# Mutating a nanobody against a hemerythrin-like protein

The target, a hemerythrin-like domain-containing protein from Betaproteobacteria: MSALTWNEALAVDQPHIDATHREFVQLLGGVEAALESALEGDTATLGRALDDFITHSEAHFAQEDAWMLRVGFGAGHCHGTEHAQVLELMHEVRRRLQAQGDVQVVRQLVPALAQWFPIHAGSLDAGLAEAMRARGFDPDTGQMLKPPEAD

The starting nanobody (VHH): QVQLQESGGGLVQAGGSLRLSCAASGRISIFIPYGWFRQAPGKEREFVAAIVLSPGSIKYVDSVKGRFTISRDNSKNTVYLEMNSLKPEDTAVYYCGADPVPVENLADPNNYNYWGQGTQVTVSS

Computed backbone of the complex, before any changes:
């Protein structure tokens, strides 16, 4: 049983965010699937799955952080703080896998993120998606119908 | 990266109450497990209670269940241990431990890489 599977309650009704969030769920599932063979001694597959997931998450969070600024949120917003905390966790887990072969710490990452992600998406990413709709922000072109006021 | 400072210890009569605090600084997140451990003279450090918010879990050693409550105030980056119905056998130095990643066994002190200096709890009869 997967710790996190996509369902429509996770959608924030912004196509770019929802597509990236589906990929997040899929890649976390890929890490979870790779744990079975790693517990039997094949940690190379787990390392690649974890690297793919981290690389995706870095780009995912960076894009959302940039959109937050475009639509008028401050650079110190708690959304970006949560992203930084999750990346720090992921980087430490990767370090322990690489340095110590610590498969168990990777196994514990999965339920931690599976619990965190729906709460984060349903609150902070939903707020971003609503702000993007309210501003008429088009992520494909970077154009915005209602830019934030300068002051 | 994680710095811990315990406080709230002291001398109390059996049946009394104390509240221990563990103030955390540095990198703080909902993923960090915090544990309370205690050590009496000549004994090994033993598990008392632990909390992690994601994945959500609280654990107690059997001898304190129903008497002690662990909690966490994220806004103050502080973990508390409310100790009620204290007994002389609760006398020990109480330590707060933490780790930057979730751990499988919250009760295993070897899973905690950061420790405070400890606070003395003395329960007189």
């Amino acid at each position: 049983m997967s710790a996190l599977t996509w369902n429509e309650a996770l959608a924030v009704d912004q196509p770019h965010i929802d597509a990236t969030h589906r990929e997040f769920v899929q890649l976390l599932g890929g890490v979870e699937a790779a744990l079975e063979s790693a517990l039997e001694g094949d940690t190379a597959t787990l390392g690649r799955a974890l690297d793919d997931f981290i690389t995706h998450s870095e780009a995912h969070f960076a894009q959302e952080d940039a959109w937050m600024l475009r639509v008028g949120f401050g650079a110190g917003h708690c959304h970006g703080t949560e992203h930084a905390q999750v990346l720090e966790l992921m980087h430490e887990v990767r370090r322990r896998l690489q340095a110590q072969g610590d498969v168990q710490v990777v196994r514990q990452l999965v339920p931690a993120l599976a619990q965190w992600f729906p709460i984060h998406a349903g609150s902070l990413d939903a707020g971003l998606a609503e702000a993007m709709r309210a501003r008429g922000f088009d992520p494909d072109t970077g154009q915005m119908l209602k830019p934030p006021e300068a002051d | 990266q994680v710095q811990l400072q315990e406080s709230g210890g002291g001398l109390v009569q059996a049946g009394g109450s104390l509240r221990l605090s563990c103030a955390a600084s540095g990198r703080i997140s909902i993923f960090i497990p915090y544990g309370w451990f205690r050590q009496a003279p000549g004994k090994e450090r033993e598990f008392v209670a632990a909390i992690v918010l994601s994945p959500g879990s609280i654990k107690y050693v059997d001898s304190v269940k129903g008497r002690f409550t662990i909690s966490r105030d994220n806004s103050k980056n502080t973990v508390y241990l409310e100790m009620n119905s204290l007994k002389p056998e609760d006398t020990a130095v109480y330590y707060c431990g933490a780790d930057p990643v979730p751990v499988e066994n919250l009760a295993d002190p070897n899973n905690y890489n950061y420790w405070g200096q400890g606070t003395q709890v003395t329960v007189s009869s």

The site is a helical surface of the target, running from Q85 to R96 and from Q104 to W116. It combines hydrophobic residues such as V86, L89, L113 and W116 with polar and charged ones, including Q85, E92, R96, R107 and Q115. All three of the nanobody's CDR loops reach it. Numbering is sequential along each chain and follows no antibody scheme.

Every structure here is a computed model, and every verdict on binding is a prediction drawn from that model, with nothing measured. Each variant is built on the current lead and compared with it, and mutations are always in the nanobody.

## S54P

With S54P in CDR2, the variant ranks far worse than the starting design. The serine hydrogen-bonds to the backbone of target A112. Proline has neither a hydroxyl nor an amide hydrogen to donate, and it constrains the loop, so either effect could contribute. No reliable binding geometry emerges to show which, and the starting design remains the lead.

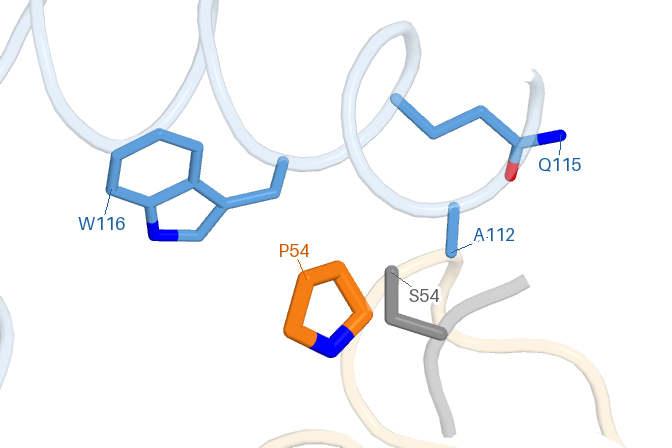
S54P near target A112, Q115 and W116, with the old side chain in gray, the new one in orange and target residues in blue. Dashes in these pictures mark polar contacts in a single prediction; the text goes by what most predictions agree on, which may be fewer bonds.

## G56Q and P100L

Pairing G56Q in CDR2 with P100L in CDR3 improves the modelled interface. Glutamine keeps the backbone hydrogen bond that glycine made to target Q115. P100 only grazed target L89, E92 and R96, whereas leucine rests against E92, plausibly along the nonpolar part of that side chain. This is the more visible change, but the two mutations are not tested apart. Both go into the new lead.

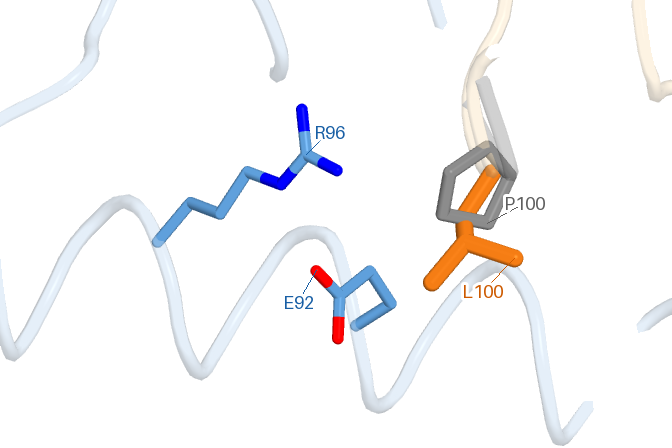
P100L beside target E92 and R96.

## F31L

F31L, in CDR1, ranks far worse. The phenylalanine lies against target V86, L89, A112, L113 and W116, spanning the hydrophobic part of the site. Leucine is also nonpolar, but it is smaller and has no flat ring, so it probably cannot fill the same space. The model cannot place this variant with confidence, and F31 stays.

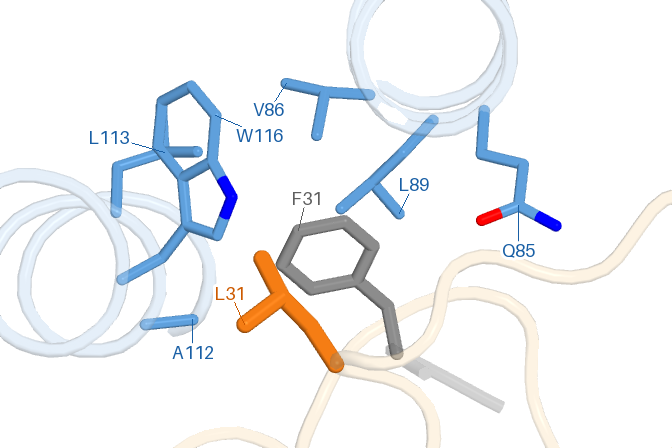
F31L among target Q85, V86, L89, A112, L113 and W116.

## I28T and I30V

Two CDR1 mutations, I28T and I30V, together rank better. Threonine retains the backbone hydrogen bond from position 28 to target Q85. I30 only brushed target Q85 and W116, and valine makes no lasting contact. Over in CDR2, nanobody L53 recovers a backbone hydrogen bond to target Q115 that the starting design also had.

Trimming two isoleucines may let the loops settle more comfortably, although the local contacts do not explain the gain. This variant becomes the current lead.

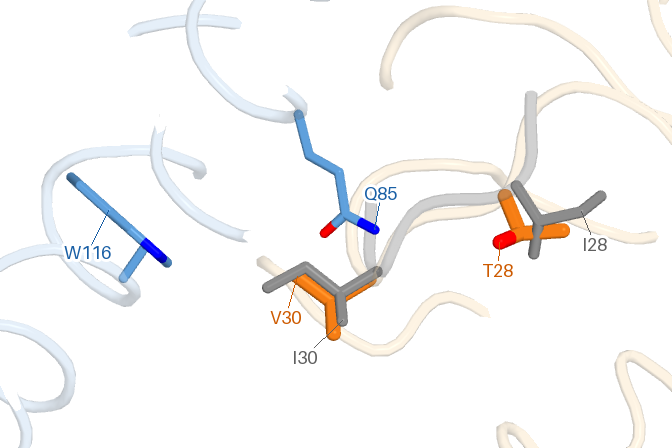
I28T and I30V near target Q85 and W116.

## R27K and D99T

When R27K in CDR1 is combined with D99T in CDR3, the modelled interface deteriorates sharply, leaving no dependable pose. R27 began with a salt bridge to target E88 but hardly reaches it in the current lead, and lysine preserves its charge. D99 forms a salt bridge with target R96 that neutral threonine cannot reproduce. That makes D99T the likelier cause, though the pair cannot establish it. Neither is kept.

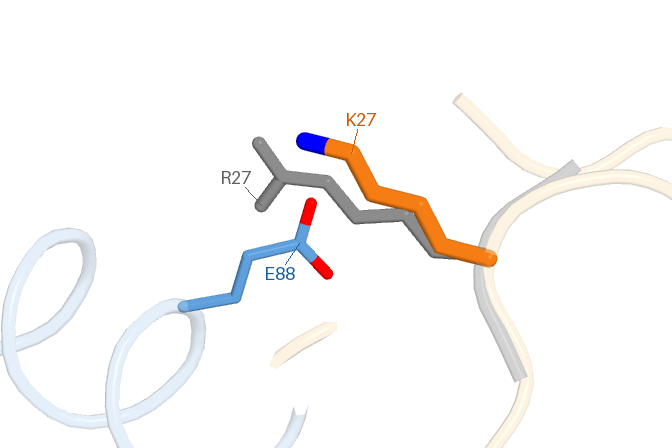
R27K beside target E88.

## Q56P and L100P

Prolines in CDR2 and CDR3, Q56P and L100P, give a variant that ranks far worse. P56 still sits against target Q115, but the backbone hydrogen bond is gone, as might be expected of a residue with no amide hydrogen. Nanobody L53 loses its bond to Q115 too.

P100 gives up leucine's contact with target E92 and merely skims L89 and R96. Added contact between nanobody P55 and target P111 evidently does not compensate, and the lead stands.

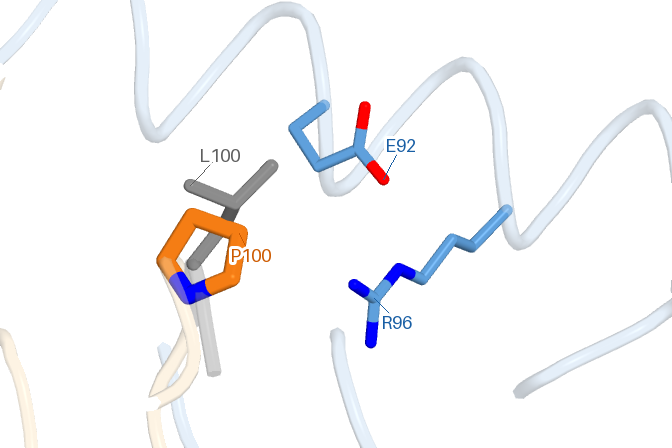
L100P beside target E92 and R96.

## S54P and V103A

S54P returns alongside V103A in CDR3, and the result ranks worse. This time there is a pose to inspect: P54 leans on target A112 and Q115, but serine's hydrogen bond to the A112 backbone is lost, along with the bond from nanobody L53 to target Q115. Position 103 has only marginal contact with target Q108 as either valine or alanine.

Both variants carrying P54 thus suggest that nonpolar contact is a poor substitute for hydrogen bonding here. Both mutations are dropped.

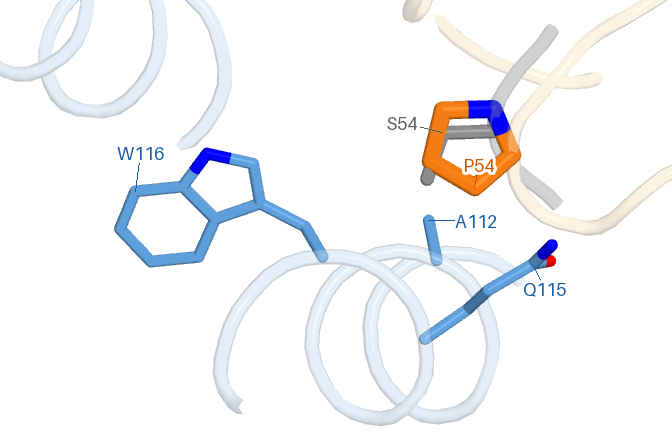
S54P near target A112, Q115 and W116.

## S29T and Q56P

With S29T in CDR1 and Q56P in CDR2, the modelled interface deteriorates badly. Threonine lies against target Q85 as serine did, while P56 loses the hydrogen bond to target Q115 and scarcely meets it. Nanobody T28 also loses its bond to Q85, and F31 comes away from target A112 and L113.

New contacts, from nanobody P55 to target Q115 and from nanobody P102 to target L89, suggest a shifted fit. Q56P has now featured in two large setbacks, but S29T may share responsibility. The lead is unchanged.

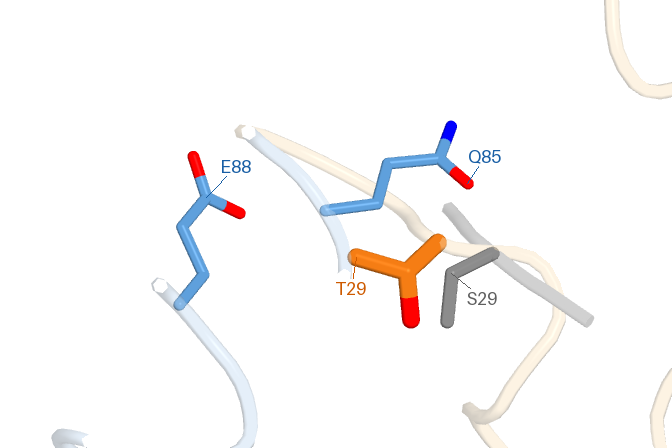
S29T near target Q85 and E88.

## S29G and D99M

The combination of S29G in CDR1 and D99M in CDR3 ranks far worse and yields no trustworthy complex. Glycine removes the side chain that rested on target Q85 and may loosen the loop. Methionine offers no charge to pair with target R96. Both neutral replacements of D99 coincide with loss of the pose, which points to the salt bridge, although each came with a second mutation. S29 and D99 are retained.

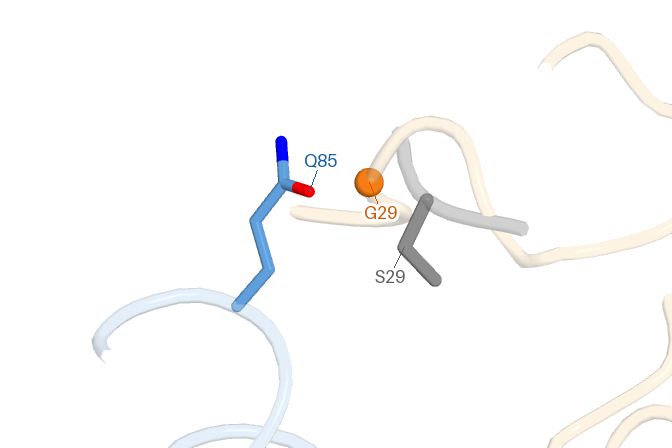
S29G beside target Q85.

## F31L in the current lead

F31L, now on the lead that carries T28 and V30, again ranks far worse. Phenylalanine still covers target V86, L89, A112, L113 and W116 in this background, and with leucine the model again finds no convincing arrangement. The same result from a lone mutation in two backgrounds is good evidence that the predicted interface depends on this ring, which stays in place.

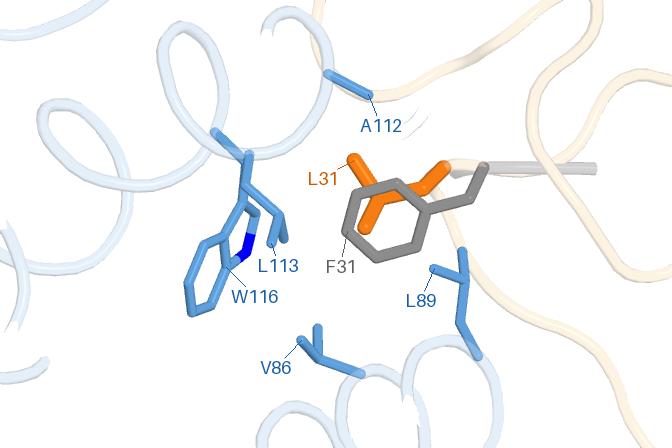
F31L among target V86, L89, A112, L113 and W116.

## P55S and L100E

Introducing P55S in CDR2 and L100E in CDR3 makes the modelled interface deteriorate severely. P55 sits against target A112 and probably helps shape its turn, whereas serine is more polar and more flexible. Glutamate at 100 would put a negative charge where leucine meets target E92, inviting repulsion. Without a credible pose these explanations cannot be separated, and neither mutation is carried forward.

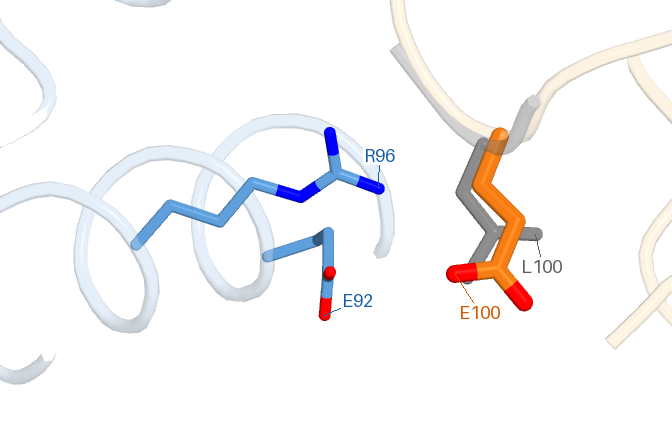
L100E beside target E92 and R96.

## S29Y and V103T

S29Y in CDR1 with V103T in CDR3 ranks far worse. Tyrosine contacts target Q85 as serine did, and threonine, like valine, stays at the fringe of target Q108. The contacts therefore do not account for the drop. A bulky ring could be awkward in a place that held a small serine, but this pair alone cannot show that. The current lead holds.

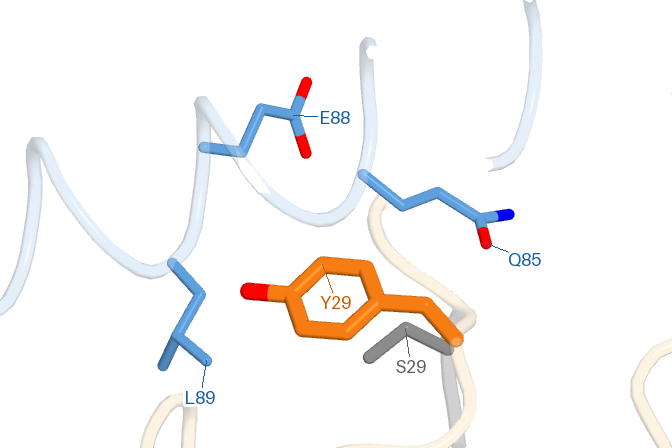
S29Y near target Q85, E88 and L89.

## L53I and E104D

With L53I in CDR2 and E104D in CDR3, the ranking is essentially unchanged. Isoleucine keeps the bond to target Q115, consistent with an interaction made through the backbone. Aspartate still lies against target Q108 but loses the salt bridge to target R107, presumably because it is shorter than glutamate. That bridge seems dispensable, unless L53I offsets its loss. The lead keeps L53 and E104.

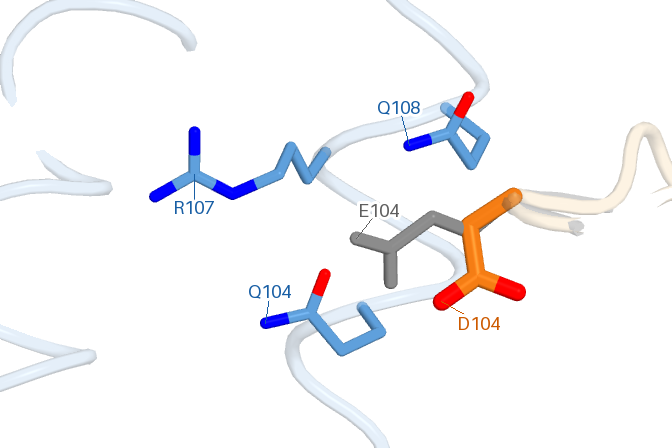
Nanobody E104D near target Q104, R107 and Q108.

## V103T

On its own, V103T ranks better. Threonine resembles valine in shape, with a hydroxyl replacing a methyl, and it still makes only glancing contact with target Q108. A polar group may suit this edge of the site, and nanobody P55 gains contact with target P111, but the mechanism is unclear.

T103 joins the lead. Because it helps on the same background where the S29Y pair fell so far, tyrosine is the probable cause of that drop.

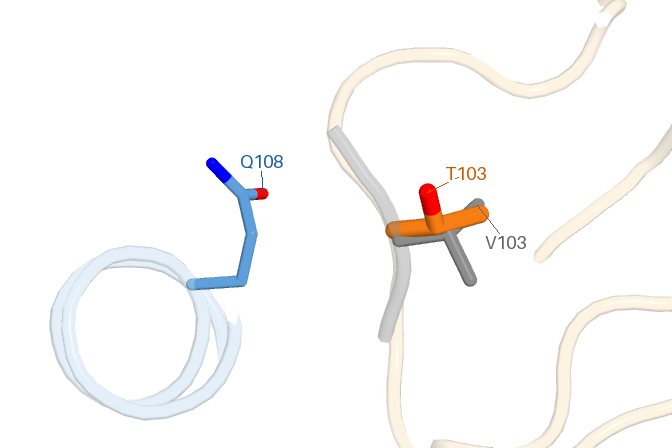
V103T beside target Q108.

## T28S and L100R

The modelled interface deteriorates when T28S in CDR1 is paired with L100R in CDR3. Serine preserves the backbone hydrogen bond to target Q85. Arginine keeps the contact with target E92 and adds a salt bridge to it, while nanobody R27 regains its bridge to target E88.

These gains leave the decline unexplained. Exposed salt bridges often contribute little once the loss of hydration is paid for, and nearby target R96 could oppose another positive charge, but T28S may also matter. Neither mutation is adopted.

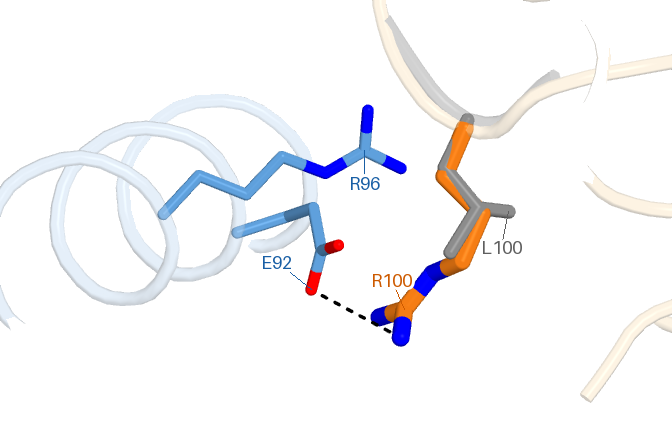
L100R beside target E92 and R96.

## The final design

The best design overall is the lead established by V103T, carrying I28T, I30V, G56Q, P100L and V103T. It ranks far better than the start, and its interface is predicted with confidence.

Its sequence: QVQLQESGGGLVQAGGSLRLSCAASGRTSVFIPYGWFRQAPGKEREFVAAIVLSPQSIKYVDSVKGRFTISRDNSKNTVYLEMNSLKPEDTAVYYCGADLVPTENLADPNNYNYWGQGTQVTVSS

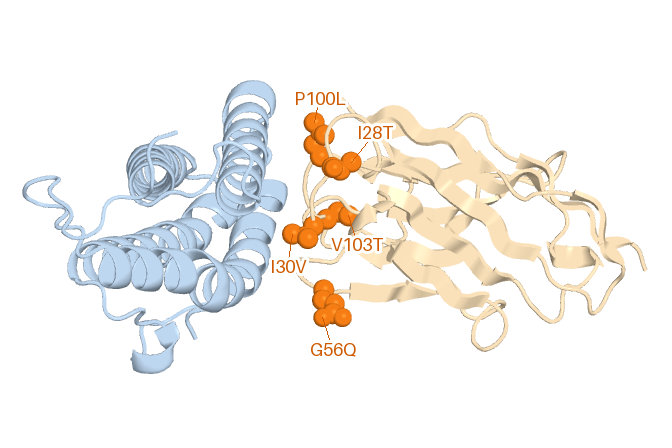
The whole final complex, with the target in pale blue, the nanobody in pale orange and side chains that differ from the start as orange spheres.

## What this target wants

The predictions most clearly favor phenylalanine at nanobody position 31, covering target V86, L89, A112, L113 and W116, where leucine falls short. Beside it, they favor a backbone hydrogen bond from position 28 to target Q85 and serine at 29, where a bulky tyrosine looks costly.

In CDR2, the models favor preserving hydrogen bonds: S54 to the backbone of target A112, and the backbone at 53 and 56 to target Q115. Proline is best avoided at 54 and probably at 56, while the existing P55 fits against target P111 and A112.

In CDR3, they favor an acidic residue at 99 facing target R96, leucine at 100 against target E92, and V101 against target L89, E92, R96 and V105, although V101 is never varied. Threonine suits position 103, and either glutamate or aspartate appears acceptable at 104. The evidence at 99 and 100 comes only from paired mutations, but neither charge at 100 appears in an improved design. Overall, the predictions favor protecting the aromatic contact and the CDR2 hydrogen bonds over adding salt bridges.